Mutating a minibinder against a bacterial hydrolase

The target is a bacterial hydrolase, with this sequence: MIVYVDVDDTLVRSFGSKQIAMSHTQEYVRKLKEAGASLYCWSSGGAEYARRVATEAGLADCFIAYLPKPQVLVDDVLVENWELQQLHPNECRSQAGDELLAAISGTCR

The minibinder starts from this sequence: GAEAMRELKDRIADTIIETQRQASPSWLTTLFEMIIEQVGPTYESPGEIRRALRAIRAAFAGAPHPDDVEAFIDALLRVIDEFEAEQ

Computed backbone of the complex, before any changes:
Amino acid sequence: MIVYVDVDDTLVRSFGSKQIAMSHTQEYVRKLKEAGASLYCWSSGGAEYARRVATEAGLADCFIAYLPKPQVLVDDVLVENWELQQLHPNECRSQAGDELLAAISGTCR
Amino acid sequence: GAEAMRELKDRIADTIIETQRQASPSWLTTLFEMIIEQVGPTYESPGEIRRALRAIRAAFAGAPHPDDVEAFIDALLRVIDEFEAEQ
Repeated sequence: MIVYVDVDDTLVRSFGSKQIAMSHTQEYVRKLKEAGASLYCWSSGGAEYARRVATEAGLADCFIAYLPKPQVLVDDVLVENWELQQLHPNECRSQAGDELLAAISGTCR
Repeated sequence: GAEAMRELKDRIADTIIETQRQASPSWLTTLFEMIIEQVGPTYESPGEIRRALRAIRAAFAGAPHPDDVEAFIDALLRVIDEFEAEQ
């Protein structure tokens, strides 16, 4: 299963000039990796920024690649018609987060 | 001004970051998220931050670790007191 993970307000949150770890979401990313998910990290701040934050969080071994978030997609299928699940970071500690982990584990050995 | 408030927020953030290094149980993560959400965006004075921290302490009075929540919030209130004494 392919999973894209956001940086700001997902892995970290800004406060003053500092970044505070969102530890529950970071731990959930590790669980997704262990379950066999193919993880990519993306940010509107760019791929270099995403890599730096993930590396500082000790998550560099979880992600296959780092990407900027797109502003334009050239694709014949509208995003609304993609079979895409969006999980809010707060849902990572909920039943929805547990069900996703179980679905990934059932698909990947 | 704006620079002084950024410095206060940085001291609060430093306290949260240091606590995270020791262990991050689920109740502590929830507390940090409430503090960040309620304190971070727009508060323009130490008094506003202090008021928000007291409201958060009251909201956690029934939580599984009320003494730990109170101790942590009191540490942040002390950071504000020390900051104001320097001004």

Every structure and binding outcome here is a computed prediction, not a measurement.

Swapping in I17M and I35K is predicted to leave binding about the same. On the binder's first helix, I17 rests against target I20, while methionine only grazes target K18, Q19 and I20. On the second helix, lysine gives up the faint contact of I35 with target F15. Binder F32 also replaces I36 against target I20, which may offset these losses. Neither mutation is kept.

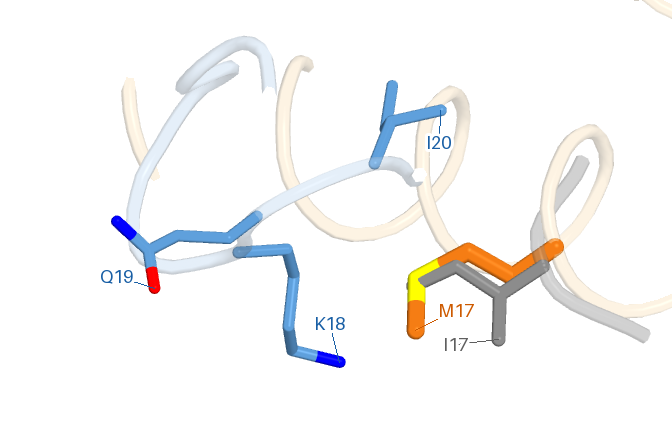
I17M beside target K18, Q19 and I20, with the old side chain in gray, the new one in orange and target residues in blue. In every panel, a dashed line is a polar contact in that particular model; a bond that most other predictions lack is treated as absent in the text.

Modeling suggests that, with D10E and I12Y, the binder loses much of its affinity. In the first helix, D10 hydrogen bonds to the backbone and side chain of target S17, and I12 leans on target F15. The variant cannot be placed reliably, so its contacts are unknown. Glutamate may overreach the serine, or tyrosine may crowd the phenylalanine. The starting design stays.

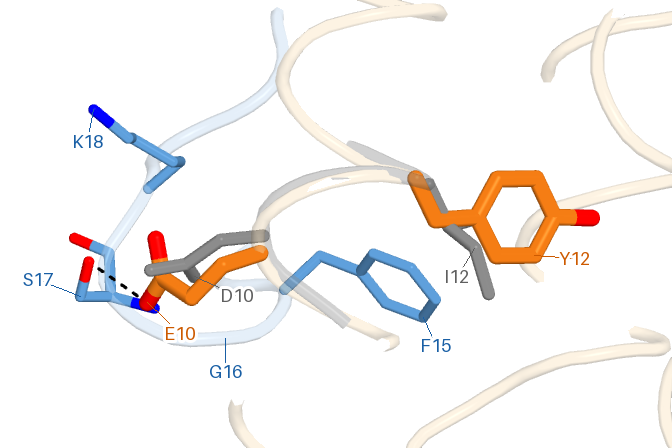
D10E and I12Y with target F15, G16, S17 and K18.

Judged against the starting design, D14I and S24T confer no appreciable change in predicted binding. Binder D14, in the first helix, forms a salt bridge with target K18, and isoleucine lies against that lysine instead. Binder loop position 24 makes no lasting contact either way. The salt bridge seems replaceable, perhaps because lysine also offers a hydrocarbon stem to pack against. The variant is not carried forward.

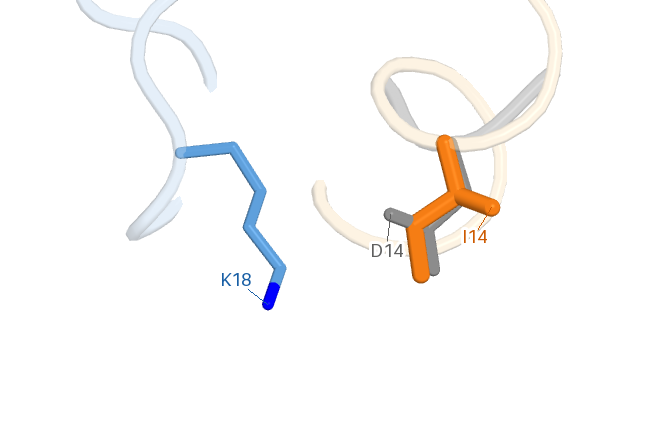
D14I next to target K18.

Introducing I16R and S24D is expected to make a far weaker binder. I16, in the first helix, sits against target I20, while binder S24 has no steady partner. No dependable model of the new complex emerges. A long, charged arginine at a hydrophobic contact is the likelier problem, though the aspartate could contribute. Both are dropped.

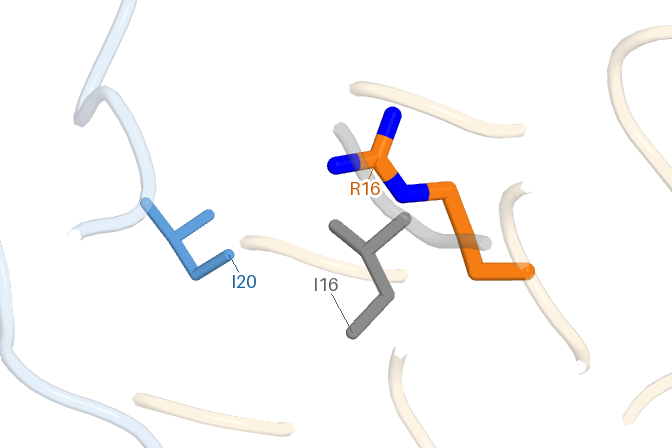
I16R next to target I20.

In the model, T30D and E37D together increase the binder's affinity. Both lie in the second helix and face arginines. The hydrogen bond from T30 to target R93 becomes a salt bridge, while D37 keeps the salt bridge to target R13 without the packing that glutamate supplied. The added charge pairing is a plausible cause, but the two mutations are not separated here. This variant becomes the best design so far.

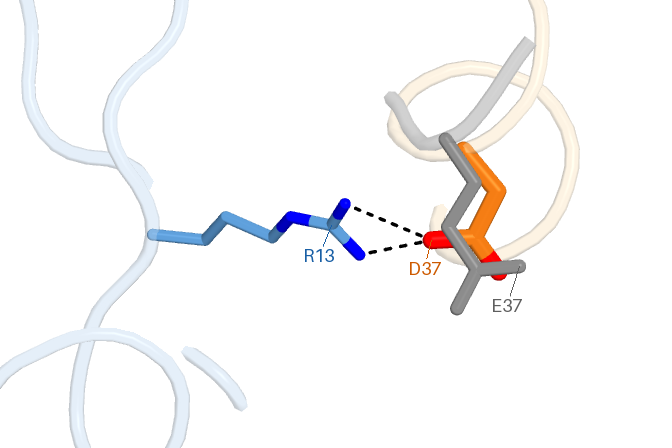
E37D next to target R13.

Compared with that new design, K9E and E33K confer diminished predicted binding. Binder K9, in the first helix, lies across target F15 and G16, whereas glutamate reaches only F15. In the second helix, E33 merely brushes target H24, while lysine settles against target H24 and N90 and hydrogen bonds to the latter. These gains may be outweighed by the lost glycine contact or by positive charge near target R93. Neither mutation is kept.

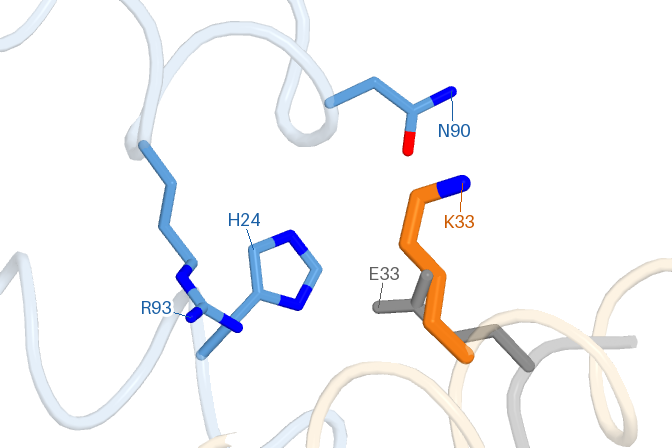
E33K among target H24, N90 and R93.

Swapping in D10V and I36V is predicted to leave a much weaker binder. Valine's side chain cannot supply the hydrogen bonds of D10 to target S17. In the second helix, it is also shorter than I36, which touches target R13 and I20. Either loss could matter, but the variant's placement is too uncertain to tell, and it is set aside.

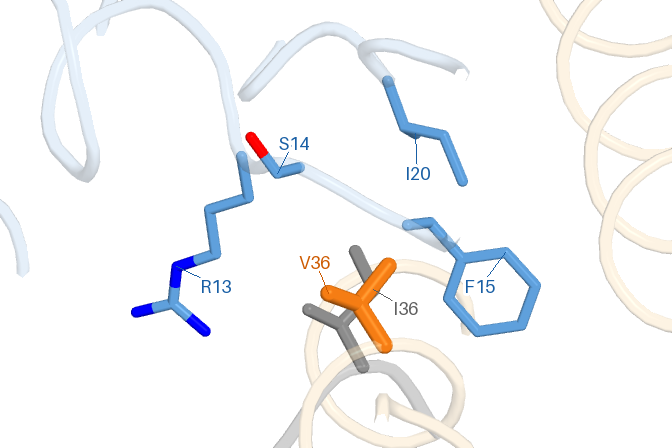
I36V with target R13, S14, F15 and I20.

Modeling suggests that, upon D10T and I17L, affinity falls sharply. Threonine preserves the hydrogen bonds to target S17 but no longer packs against it. Leucine contacts target K18 in place of I20, and binder E33 gains packing and a backbone hydrogen bond with target H24. The cost may come from removing the negative charge beside target K18, from loosening the cover over target I20, or from both. The best design so far is unchanged.

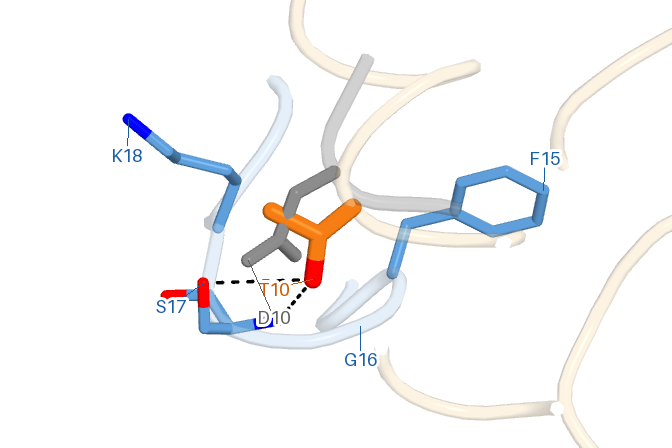
D10T with target F15, G16, S17 and K18.

Judged against the best design so far, I17D and E33I weaken predicted binding. Aspartate loses the hydrophobic contact with target I20, and isoleucine only skims target M22, N90 and R93. Binder A13 also comes away from target F15. A new hydrogen bond from binder Q20 to target S23 and added packing of D30 on target R93 apparently do not repay the lost nonpolar contact. The variant is discarded.

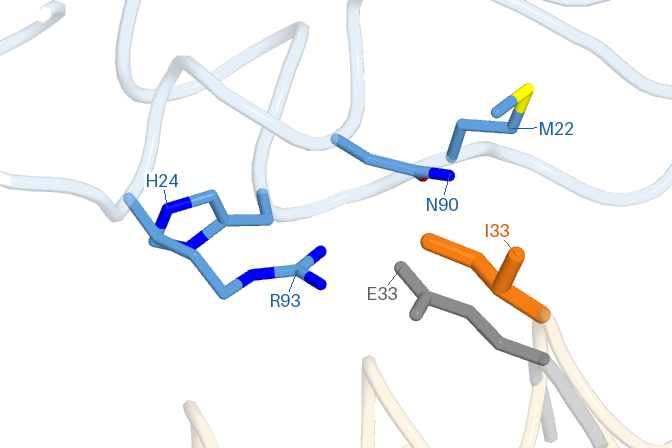
E33I among target M22, H24, N90 and R93.

Introducing K9Y and G40L is expected to leave the binder far weaker. Tyrosine retains target F15 but loses G16. Leucine, in the second helix, presses against target F15 where glycine hardly reached it, and binder E33 now rests on target H24. The contacts do not readily explain so large a drop, although two bulky groups may crowd the phenylalanine. Neither is kept.

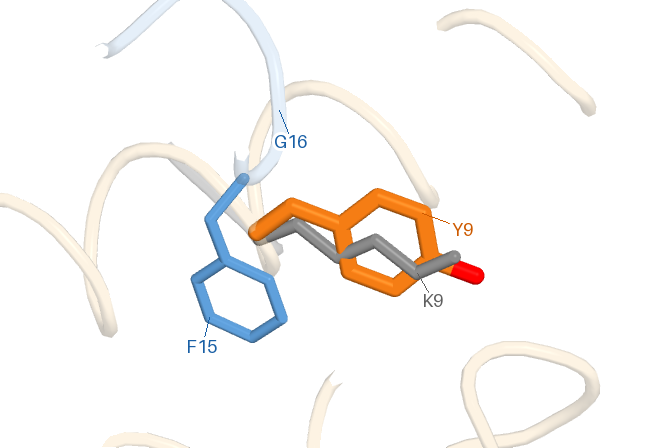
K9Y beside target F15 and G16.

With R6Q and Q20W, the modeled binder loses a great deal of affinity. In the first helix, R6 rests on target G16, and Q20 hydrogen bonds to the backbone of target A21. The variant has no trustworthy bound arrangement. A rigid tryptophan ring may be unable to stand in for glutamine's slender amide, though R6Q could share the blame. Both are dropped.

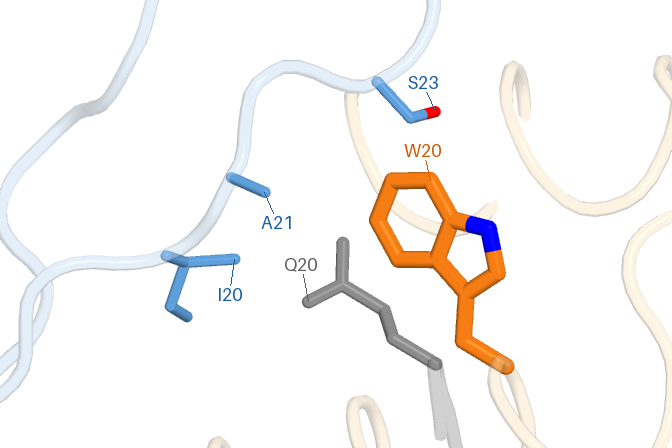
Q20W with target I20, A21 and S23.

Relative to the best design so far, R6M and P64A confer improved predicted binding. Methionine keeps the contact with target G16 and extends it to S17, suggesting that a flexible, uncharged chain fits this target loop well. Binder position 64 lies in a loop with no stable target contact before or after, though an indirect effect is possible. Both mutations are carried forward.

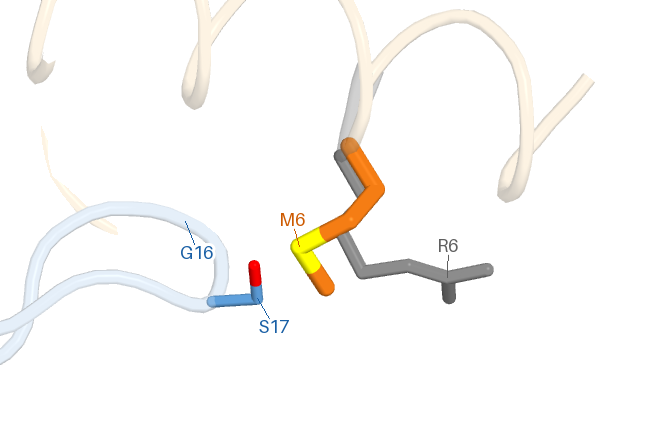
R6M beside target G16 and S17.

Swapping in M6F and D37E is predicted to make a much weaker binder. Phenylalanine touches target G16 but loses S17, perhaps because its ring cannot follow the loop as methionine does. Glutamate still forms the salt bridge with target R13. These modest contact changes leave the size of the loss unexplained, and the binder keeps M6 and D37.

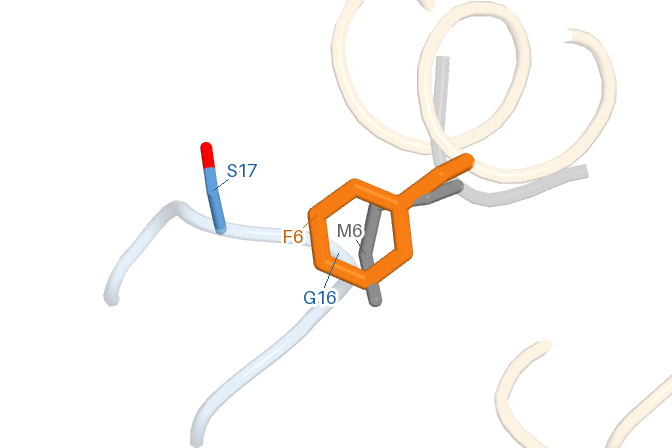
M6F beside target G16 and S17.

Modeling suggests that, upon D10S and Q20M, the binder loses much of its affinity. Serine lacks the charge and reach of D10 beside target S17 and K18, and methionine lacks the amide that bonds to the backbone of target A21. Disturbing both polar anchors is a reasonable explanation, but the complex is too uncertain to confirm it. The variant is set aside.

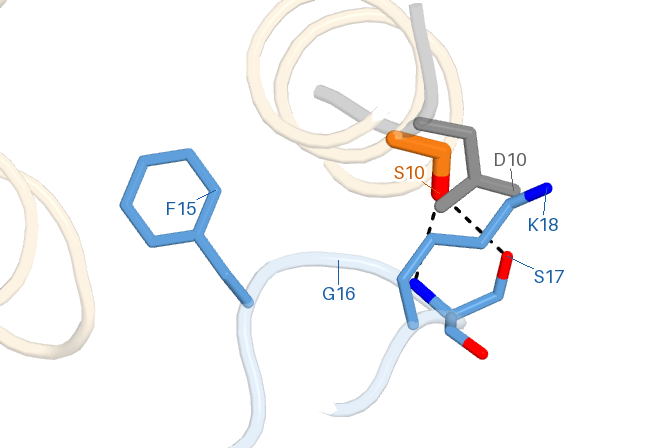
D10S with target F15, G16, S17 and K18.

Judged against the best design so far, T29E and E44G strengthen predicted binding. In the second helix, T29 leans on target H24, while the longer glutamate lies against target S23 and hydrogen bonds to it. Binder loop position 44 has no persistent contact in either form. The new hydrogen bond may explain the gain, although glycine could help by relaxing the loop. Both mutations are kept.

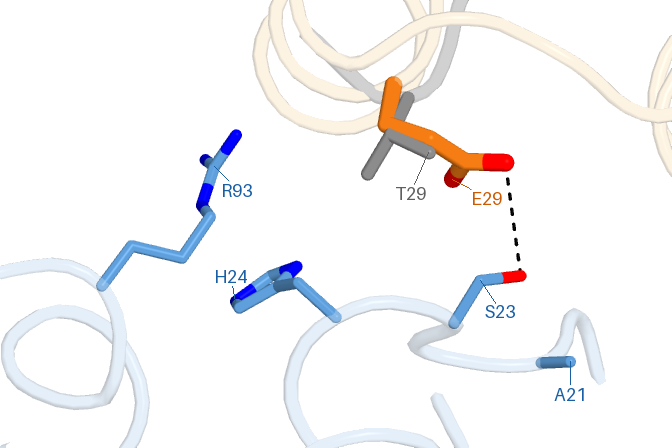
T29E among target A21, S23, H24 and R93.

Introducing Q20T and E29D is expected to leave a far weaker binder. Threonine loses the hydrogen bond to the backbone of target A21 and only grazes S23. Aspartate shifts its packing and hydrogen bonding from target S23 to H24, and binder A13 parts from target I20. Both side chains are shorter, which suggests that reach matters at one or both positions. Neither mutation is kept.

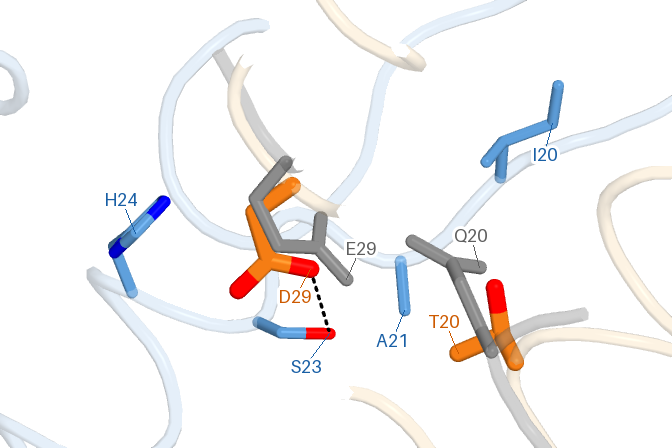
E29D and Q20T with target I20, A21, S23 and H24.

The best design overall carries R6M, T29E, T30D, E37D, E44G and P64A. It is predicted to bind far better than the start, and its interface is modeled with confidence.

Its sequence is: GAEAMMELKDRIADTIIETQRQASPSWLEDLFEMIIDQVGPTYGSPGEIRRALRAIRAAFAGAAHPDDVEAFIDALLRVIDEFEAEQ

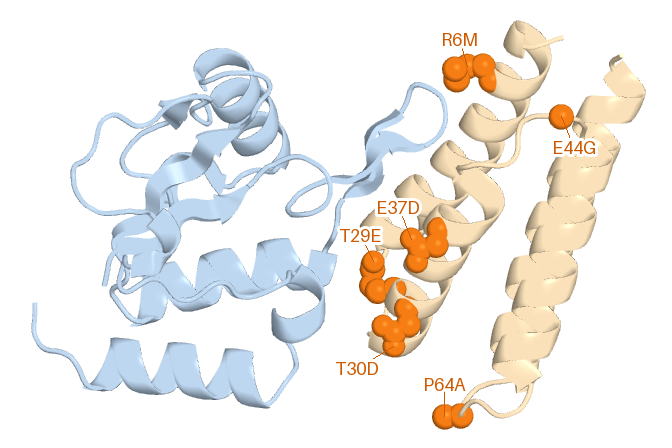
The whole final complex, with the target in pale blue, the binder in pale orange and side chains that differ from the start as orange spheres.

Against this target, the predictions favor a hydrophobic center with polar anchors around it. Binder I12, A13, I16, I17, I35, I36 and V39 cover target F15 and I20 with aliphatic side chains. Beside them, flexible M6 and K9 lie along target F15 to S17, aspartate at position 10 bonds to target S17, and glutamine at position 20 reaches the backbone of target A21. On the second helix, acidic side chains are favored, with E29 meeting target S23, D30 meeting target R93 and D37 meeting target R13.

The predictions argue most consistently against replacing binder D10 or Q20. They also discourage charge at binder positions 16 and 17, aromatic rings at 6, 9 and 12, and a shorter acid at 29, while D14I, I17M and I35K appear tolerated. Because the mutations come in pairs, each of these single-position preferences remains an inference.